The site on the SRCR domain of human scavenger receptor cysteine-rich type 1 protein M160 poses a problem of mixed charge. It is built mostly of loops, where arginines and histidines lie among acidic and a few nonpolar side chains. A binder that covers such a surface strips water from polar groups and must offer suitable partners in return.

Target sequence: LRLVGAHSPCYGRLEVKYQGEWGTVCHDRWSTRNAAVVCKQLGCGKPLHVFGMTYFKEASGPIWLDDVSCIGNESNIWDCEHSGWGKHNCVHREDVIVTCS

Starting antibody Fv: VH: QVQLVQSGAEVKKPGASVKVSCKASGYTVTRYYIEWVRQAPRQGLEWMGEINFGTGRVRLNQKFKDRVTMTRDTSTSTVYMELSSLRSEDTAVYYCARDPKRGHFDYWGQGTLVTVSS VL: DIVMTQTPLSLSVTPGQPASISCRSSQSLLDLNGYTYLYWYLHKPGQPPQLLIYEASNRFSGVPDRFSGSGSGTDFTLKISRVEAEDVGVYYCMQFLENQATFGGGTKVEIK

Nothing here is measured in the laboratory: structures and outcomes are both computational predictions. Binder residues carry the label VH or VL, and unlabelled residues belong to the target. Numbering runs sequentially along each chain and follows no antibody scheme.

At the start, VH E35, VH E50 and VH D99 form salt bridges with R29, while CDR-H2 reaches S69 and E81 and CDR-L1 lies against H27 and H49. Each step alters the working design, the best so far, and is compared with it.

## Step 1: VL D31A

VL D31, in CDR-L1, only grazes H27 and H49. With alanine there, the variant scores below the working design and is dropped. No reliable pose emerges, so contacts cannot explain the loss.

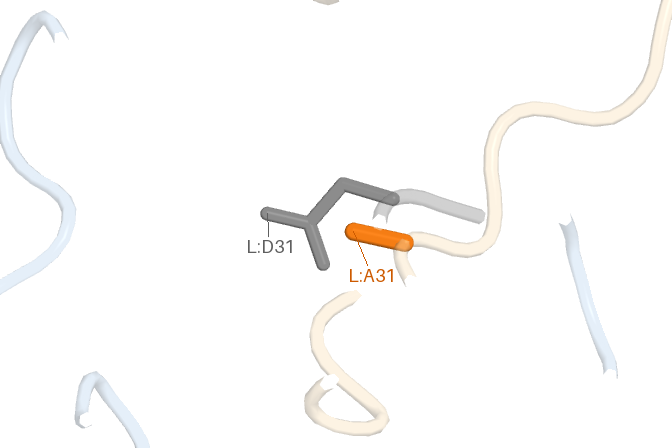
VL D31A, with the old binder laid onto the new pose, the old side chain gray and the new one orange; target residues are blue in close-ups, but none is near enough here. Each close-up shows one of several predicted models, with close polar atoms joined by dashes; the discussion ignores those that don't recur across predictions.

## Step 2: VL D31A + VL N99G

The same alanine now comes with a glycine in CDR-L3, where VL N99 brushes R33. The pair scores far below the working design, which stays. The pose is again uncertain, leaving the cause open.

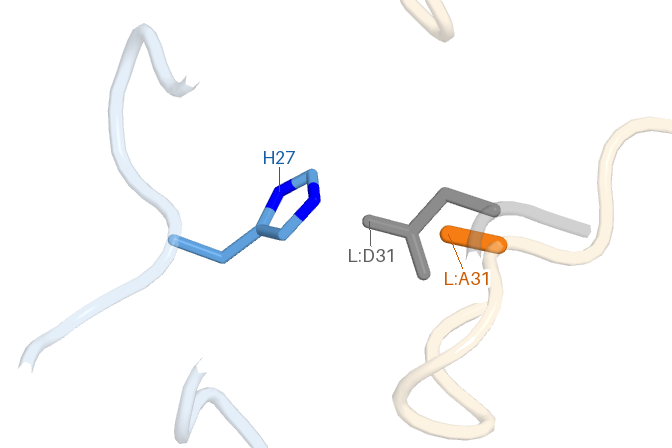
VL D31A near H27, with the old binder laid onto the new pose.

## Step 3: VH R31W + VH P100H

VH R31, in CDR-H1, hydrogen-bonds to the backbone of H88, and the backbone of VH P100, in CDR-H3, bonds to N89. The variant scores above the working design and replaces it.

VH W31 rests against N89 and bonds to it through its own backbone, while VH H100 finds no lasting partner. VH R102 leaves R29, though VH R59 now brings its own positive charge close. The new aromatic packing may help, but neither change is tested alone.

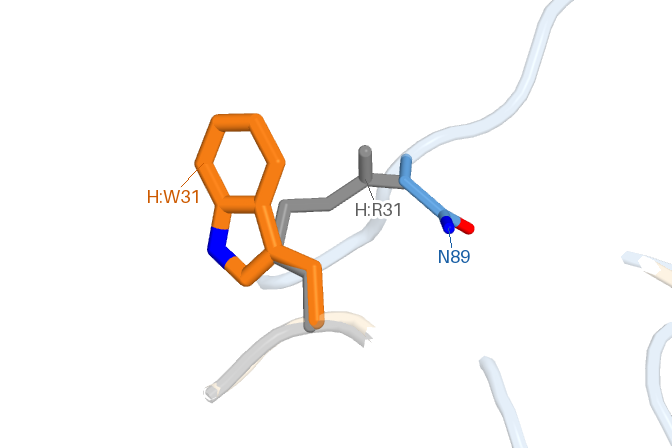
VH R31W beside N89, with the old binder laid onto the new pose.

## Step 4: VH I34M

VH I34, in CDR-H1, has no consistent contact with the target. Methionine scores about level with it and is not kept. The new side chain makes no steady contact either, which probably explains the indifference.

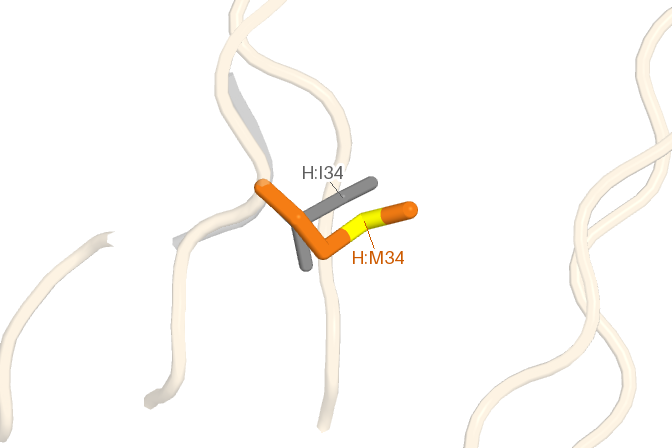
VH I34M, with no target residue near enough to draw.

## Step 5: VH H100L + VH K101R

In CDR-H3, VH H100 has no regular partner, while VH K101 forms a salt bridge with E94 and bonds to the N89 backbone. Scoring slightly below the working design, the pair is set aside.

VH L100 only skims N89. VH R101 keeps the salt bridge but lacks the backbone bond, so lysine may fit this spot a little better.

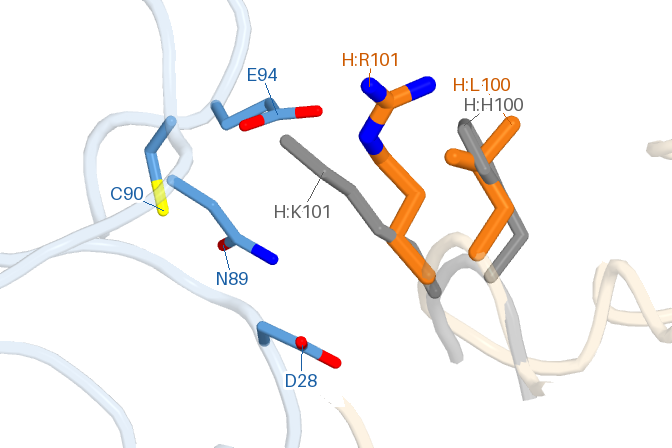
VH H100L + VH K101R with D28, N89, C90 and E94.

## Step 6: VH R57N

VH R57, in CDR-H2, lies against S69, hydrogen-bonds to it and forms a salt bridge with E81. Asparagine scores below arginine and is not adopted. VH N57 settles against D67 and is probably too short to reach E81.

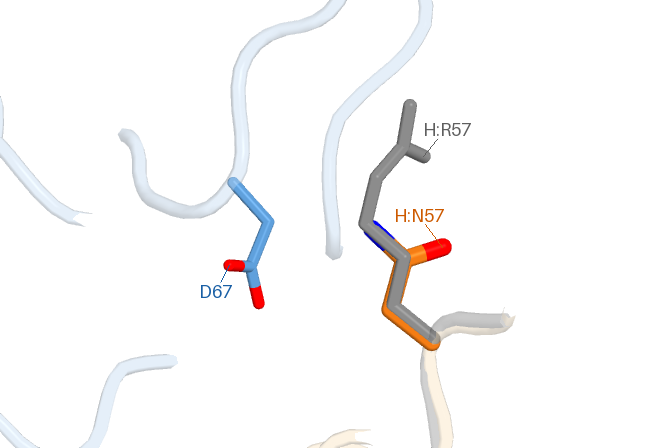
VH R57N beside D67, with the old binder laid onto the new pose.

## Step 7: VH E35W + VL L32Y + VL E98R

VH E35, in CDR-H1, pairs with R29. VL L32, in CDR-L1, covers P47, L48 and H49 and shares a backbone hydrogen bond with V50. VL E98, in CDR-L3, lies along S31 and T32 and bonds to the latter. The combination scores far below the working design and is discarded.

No dependable pose is found. Replacing a partner of R29 with a bulky ring is a plausible cause, but so is the charge reversal, and the tyrosine may contribute.

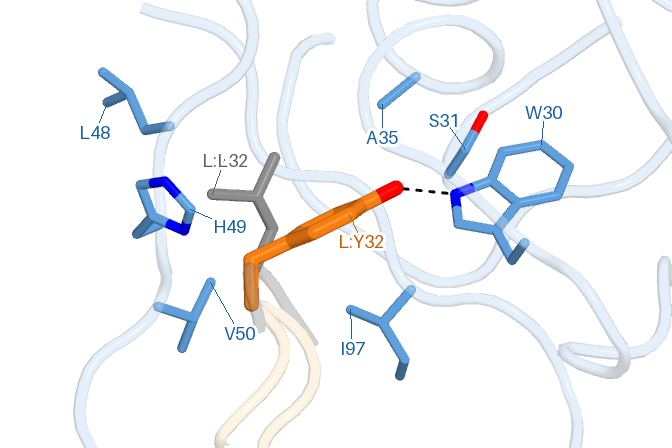
VL L32Y among W30, S31, A35, L48, H49 and V50.

## Step 8: VL D31A + VL N99G

In the working design, VL D31 now hydrogen-bonds to H27, and VL N99 leans on R29 and bonds to its backbone. This time the pair scores above the working design, and both changes are carried forward.

The backbone of VL A31 bonds to H49, VL G99 scarcely meets R29, and VH N52 gains a bond to D67. The smaller residues may let the Fv settle differently. Since only VH R31W + VH P100H separates this background from that of step 2, the effect of the VL pair depends on the VH sequence.

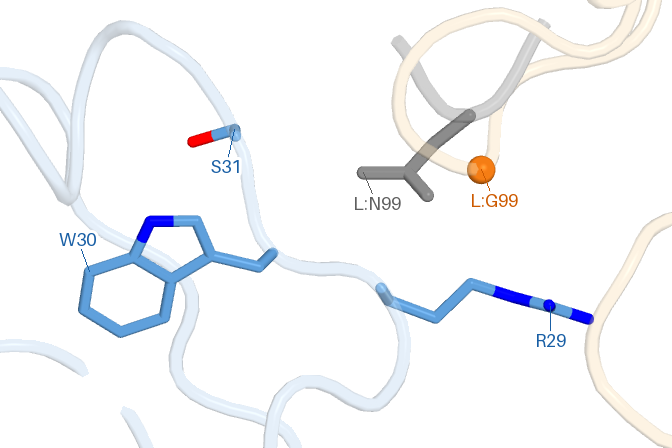
VL N99G with R29, W30 and S31.

## Step 9: VH R57Y

VH R57 now lies against D67 and bonds to its backbone, still pairing with E81. Tyrosine scores above arginine and joins the working design.

VH Y57 spreads over D67, E81 and H82 and hydrogen-bonds to E81. Taken with step 6, this suggests that reaching E81 matters more than carrying a positive charge. A rigid ring may also give up less freedom on contact than a flexible arginine.

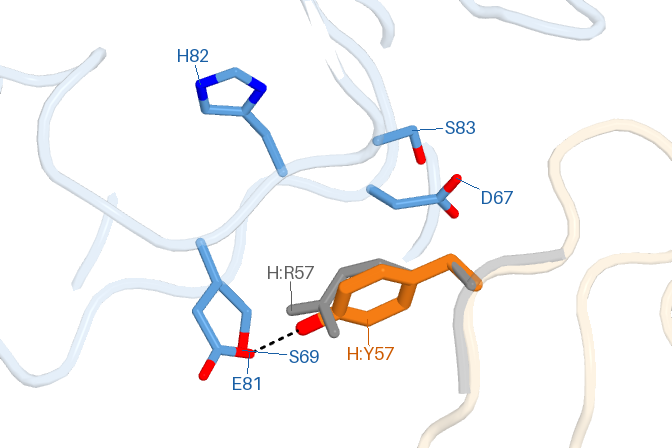
VH R57Y with D67, S69, E81, H82 and S83.

## Step 10: VH N52T

VH N52, in CDR-H2, sits against D67 and hydrogen-bonds to both D67 and N89. The threonine variant scores far below the working design, so asparagine stays.

VH T52 hardly reaches either partner, and nearby VH T55 loses contacts with D67 and H88. An amide, with its separate donor and acceptor, can probably link these target loops in a way the shorter, branched threonine cannot.

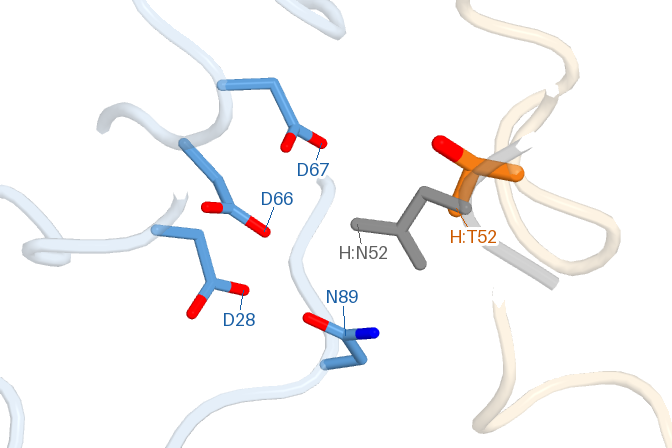
VH N52T with D28, D66, D67 and N89.

## Step 11: VH W31N + VH Y57R

VH W31 at this stage only brushes N89, while VH Y57 covers D67, E81 and H82. Together the changes score far below the working design, and neither is kept.

VH N31 also just brushes N89, and VH R57 regains its salt bridge with E81. Step 9 suggests that losing tyrosine accounts for some of the drop, but the contacts do not explain its size.

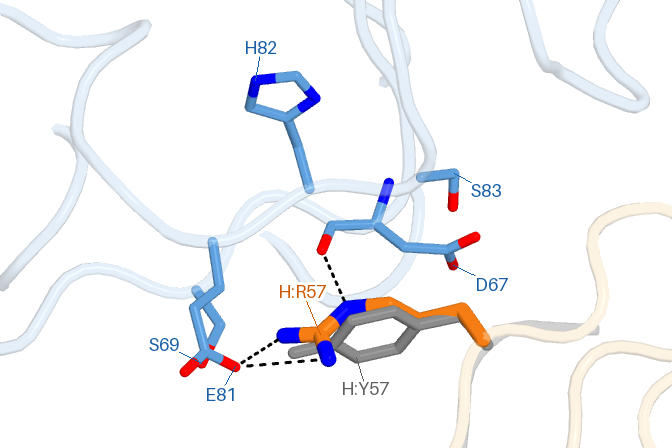
VH Y57R with D67, S69, E81, H82 and S83.

## Step 12: VH W31R + VL G99N

Both positions return to their starting residues, giving up light contacts of VH W31 with N89 and VL G99 with R29. The result scores far below the working design and is rejected.

VH R31 bonds to the H88 backbone and VL N99 to the R29 backbone, but the pose shifts, and VH Y33 and VH N52 lose their bonds to D67. The local gains seem to come at the expense of the wider fit.

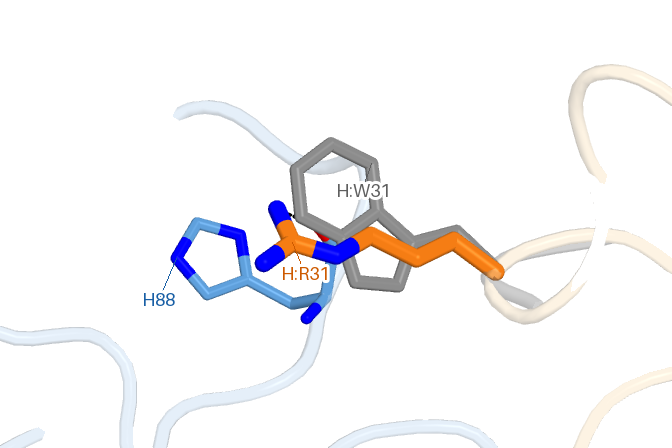
VH W31R beside H88, with the old binder laid onto the new pose.

## Step 13: VH E50M

VH E50, in CDR-H2, forms a salt bridge with R29. Methionine, similar in length but uncharged, scores far below it, and glutamate remains.

VH M50 still lies against R29 but cannot offset its charge. Because this change comes alone, it is the clearest sign that the enclosed arginine needs a carboxylate here.

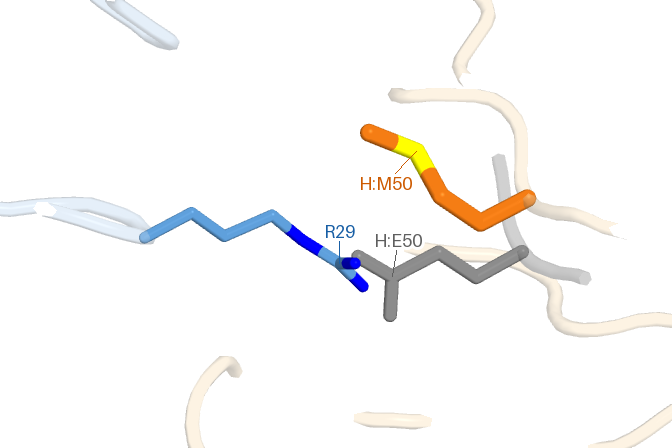
VH E50M beside R29.

## Step 14: VH D99Q + VL L32N

VH D99, in CDR-H3, pairs with R29, and VL L32 rests on H49. With amides at both positions, the variant scores far below the working design and is dropped.

Its pose is too uncertain to read. Lost charge beside R29 would agree with step 13, although the loss of leucine packing may also count.

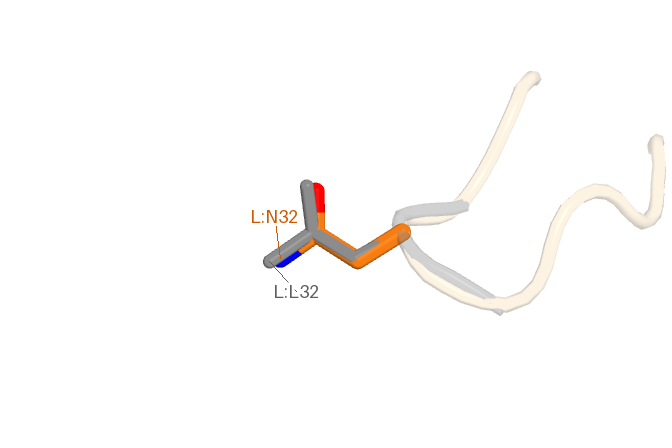
VL L32N, with the old binder laid onto the new pose and no target residue near enough to draw.

## Step 15: VH Y57R + VH V58I

VH Y57 covers D67, E81 and H82, while its neighbour VH V58 makes no persistent contact. This pair scores below the working design, which is retained.

VH I58 likewise has no partner. VH R57 touches the same residues as tyrosine and forms a salt bridge with E81, so the contacts show no obvious defect. As in step 9, the ring may simply fit better.

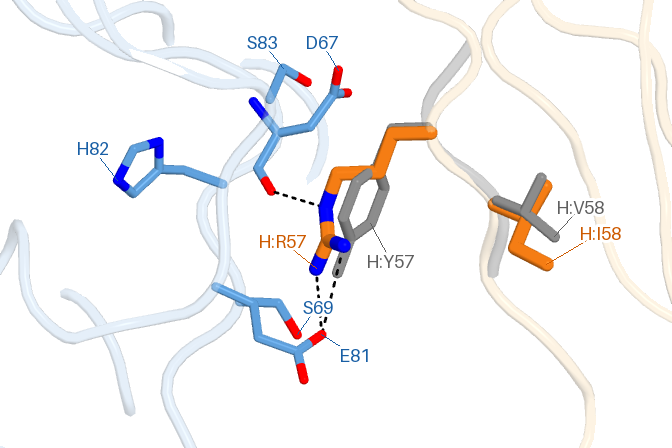
VH Y57R + VH V58I with D67, S69, E81, H82 and S83.

## Step 16: VL L32W + VL N33D + VL E98D

In CDR-L1, VL L32 rests on H49 and VL N33 grazes H27. VL E98 lies along S31 and T32, bonds to T32 and pairs with R33. The variant scores slightly above the working design and takes its place.

VL W32 presses against H27, W30 and V50, bonding to the backbones of W30 and V50. VL D33 just reaches V50, and VL D98 keeps S31 and the R33 salt bridge but lets go of T32. Broader packing or the added negative charge could explain the gain, and this step cannot separate them.

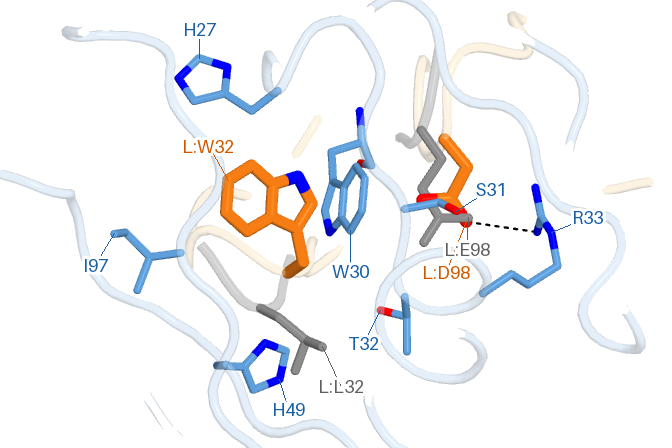
VL L32W + VL E98D with H27, W30, S31, T32, R33 and H49.

## Step 17: VL W32L

Leucine returns in place of VL W32, which contacts H27, W30 and V50. It scores slightly above tryptophan and is carried forward.

VL L32 nestles against T32, P47, L48 and H49, keeping the backbone bond with V50, and VL D33 now meets H27. Leucine may suit this patch a little better. The gain in step 16 therefore probably comes from VL N33D, VL E98D or both.

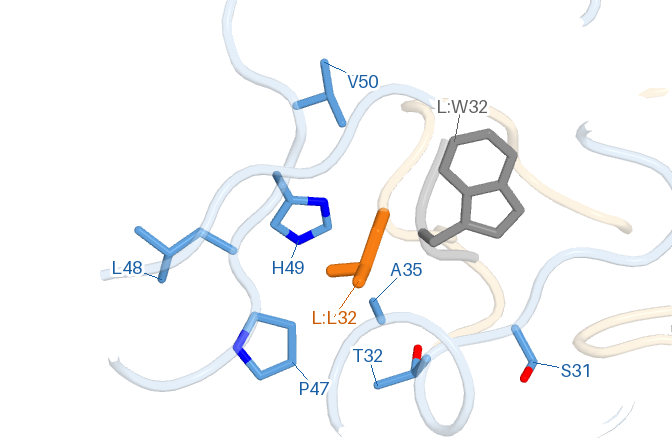
VL W32L with T32, P47, L48, H49 and V50.

## The resulting design

The design from step 17 is the best overall and scores far above the start. It carries VH R31W + VH R57Y + VH P100H + VL D31A + VL N33D + VL E98D + VL N99G, and its interface is predicted with confidence.

Final sequence: VH: QVQLVQSGAEVKKPGASVKVSCKASGYTVTWYYIEWVRQAPRQGLEWMGEINFGTGYVRLNQKFKDRVTMTRDTSTSTVYMELSSLRSEDTAVYYCARDHKRGHFDYWGQGTLVTVSS VL: DIVMTQTPLSLSVTPGQPASISCRSSQSLLALDGYTYLYWYLHKPGQPPQLLIYEASNRFSGVPDRFSGSGSGTDFTLKISRVEAEDVGVYYCMQFLDGQATFGGGTKVEIK

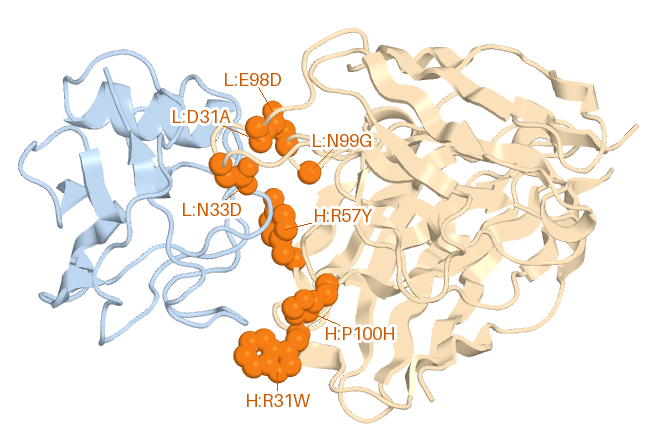
The final complex, with the target pale blue, the binder pale orange and side chains that differ from the start as orange spheres.

## What this target wants

The predictions favor an acidic pocket for R29, formed by VH E35, VH E50 and VH D99 and lined by the rings of VH Y33 and VL F96. Every variant that removes one of these acids scores far below its parent, though only VH E50 is changed alone.

Around that pocket, they favor an amide at VH 52 to link D67 and N89, and tyrosine at VH 57 to cover D67, E81 and H82. VL 32 suits a hydrophobic side chain, with leucine slightly ahead of tryptophan. Support is less direct, because it comes from combined changes, for tryptophan at VH 31 against N89, C90 and V91, lysine at VH 101 between D28 and E94, and aspartates at VL 33 and VL 98. Small residues at VL 31 and VL 99 are favored only with VH W31 and VH H100 in place.

For predicted binding, the changes to avoid are those that neutralize the R29 pocket, shorten the reach of VH 52 or VH 57, or trade the aromatic ring at VH 57 for a salt bridge.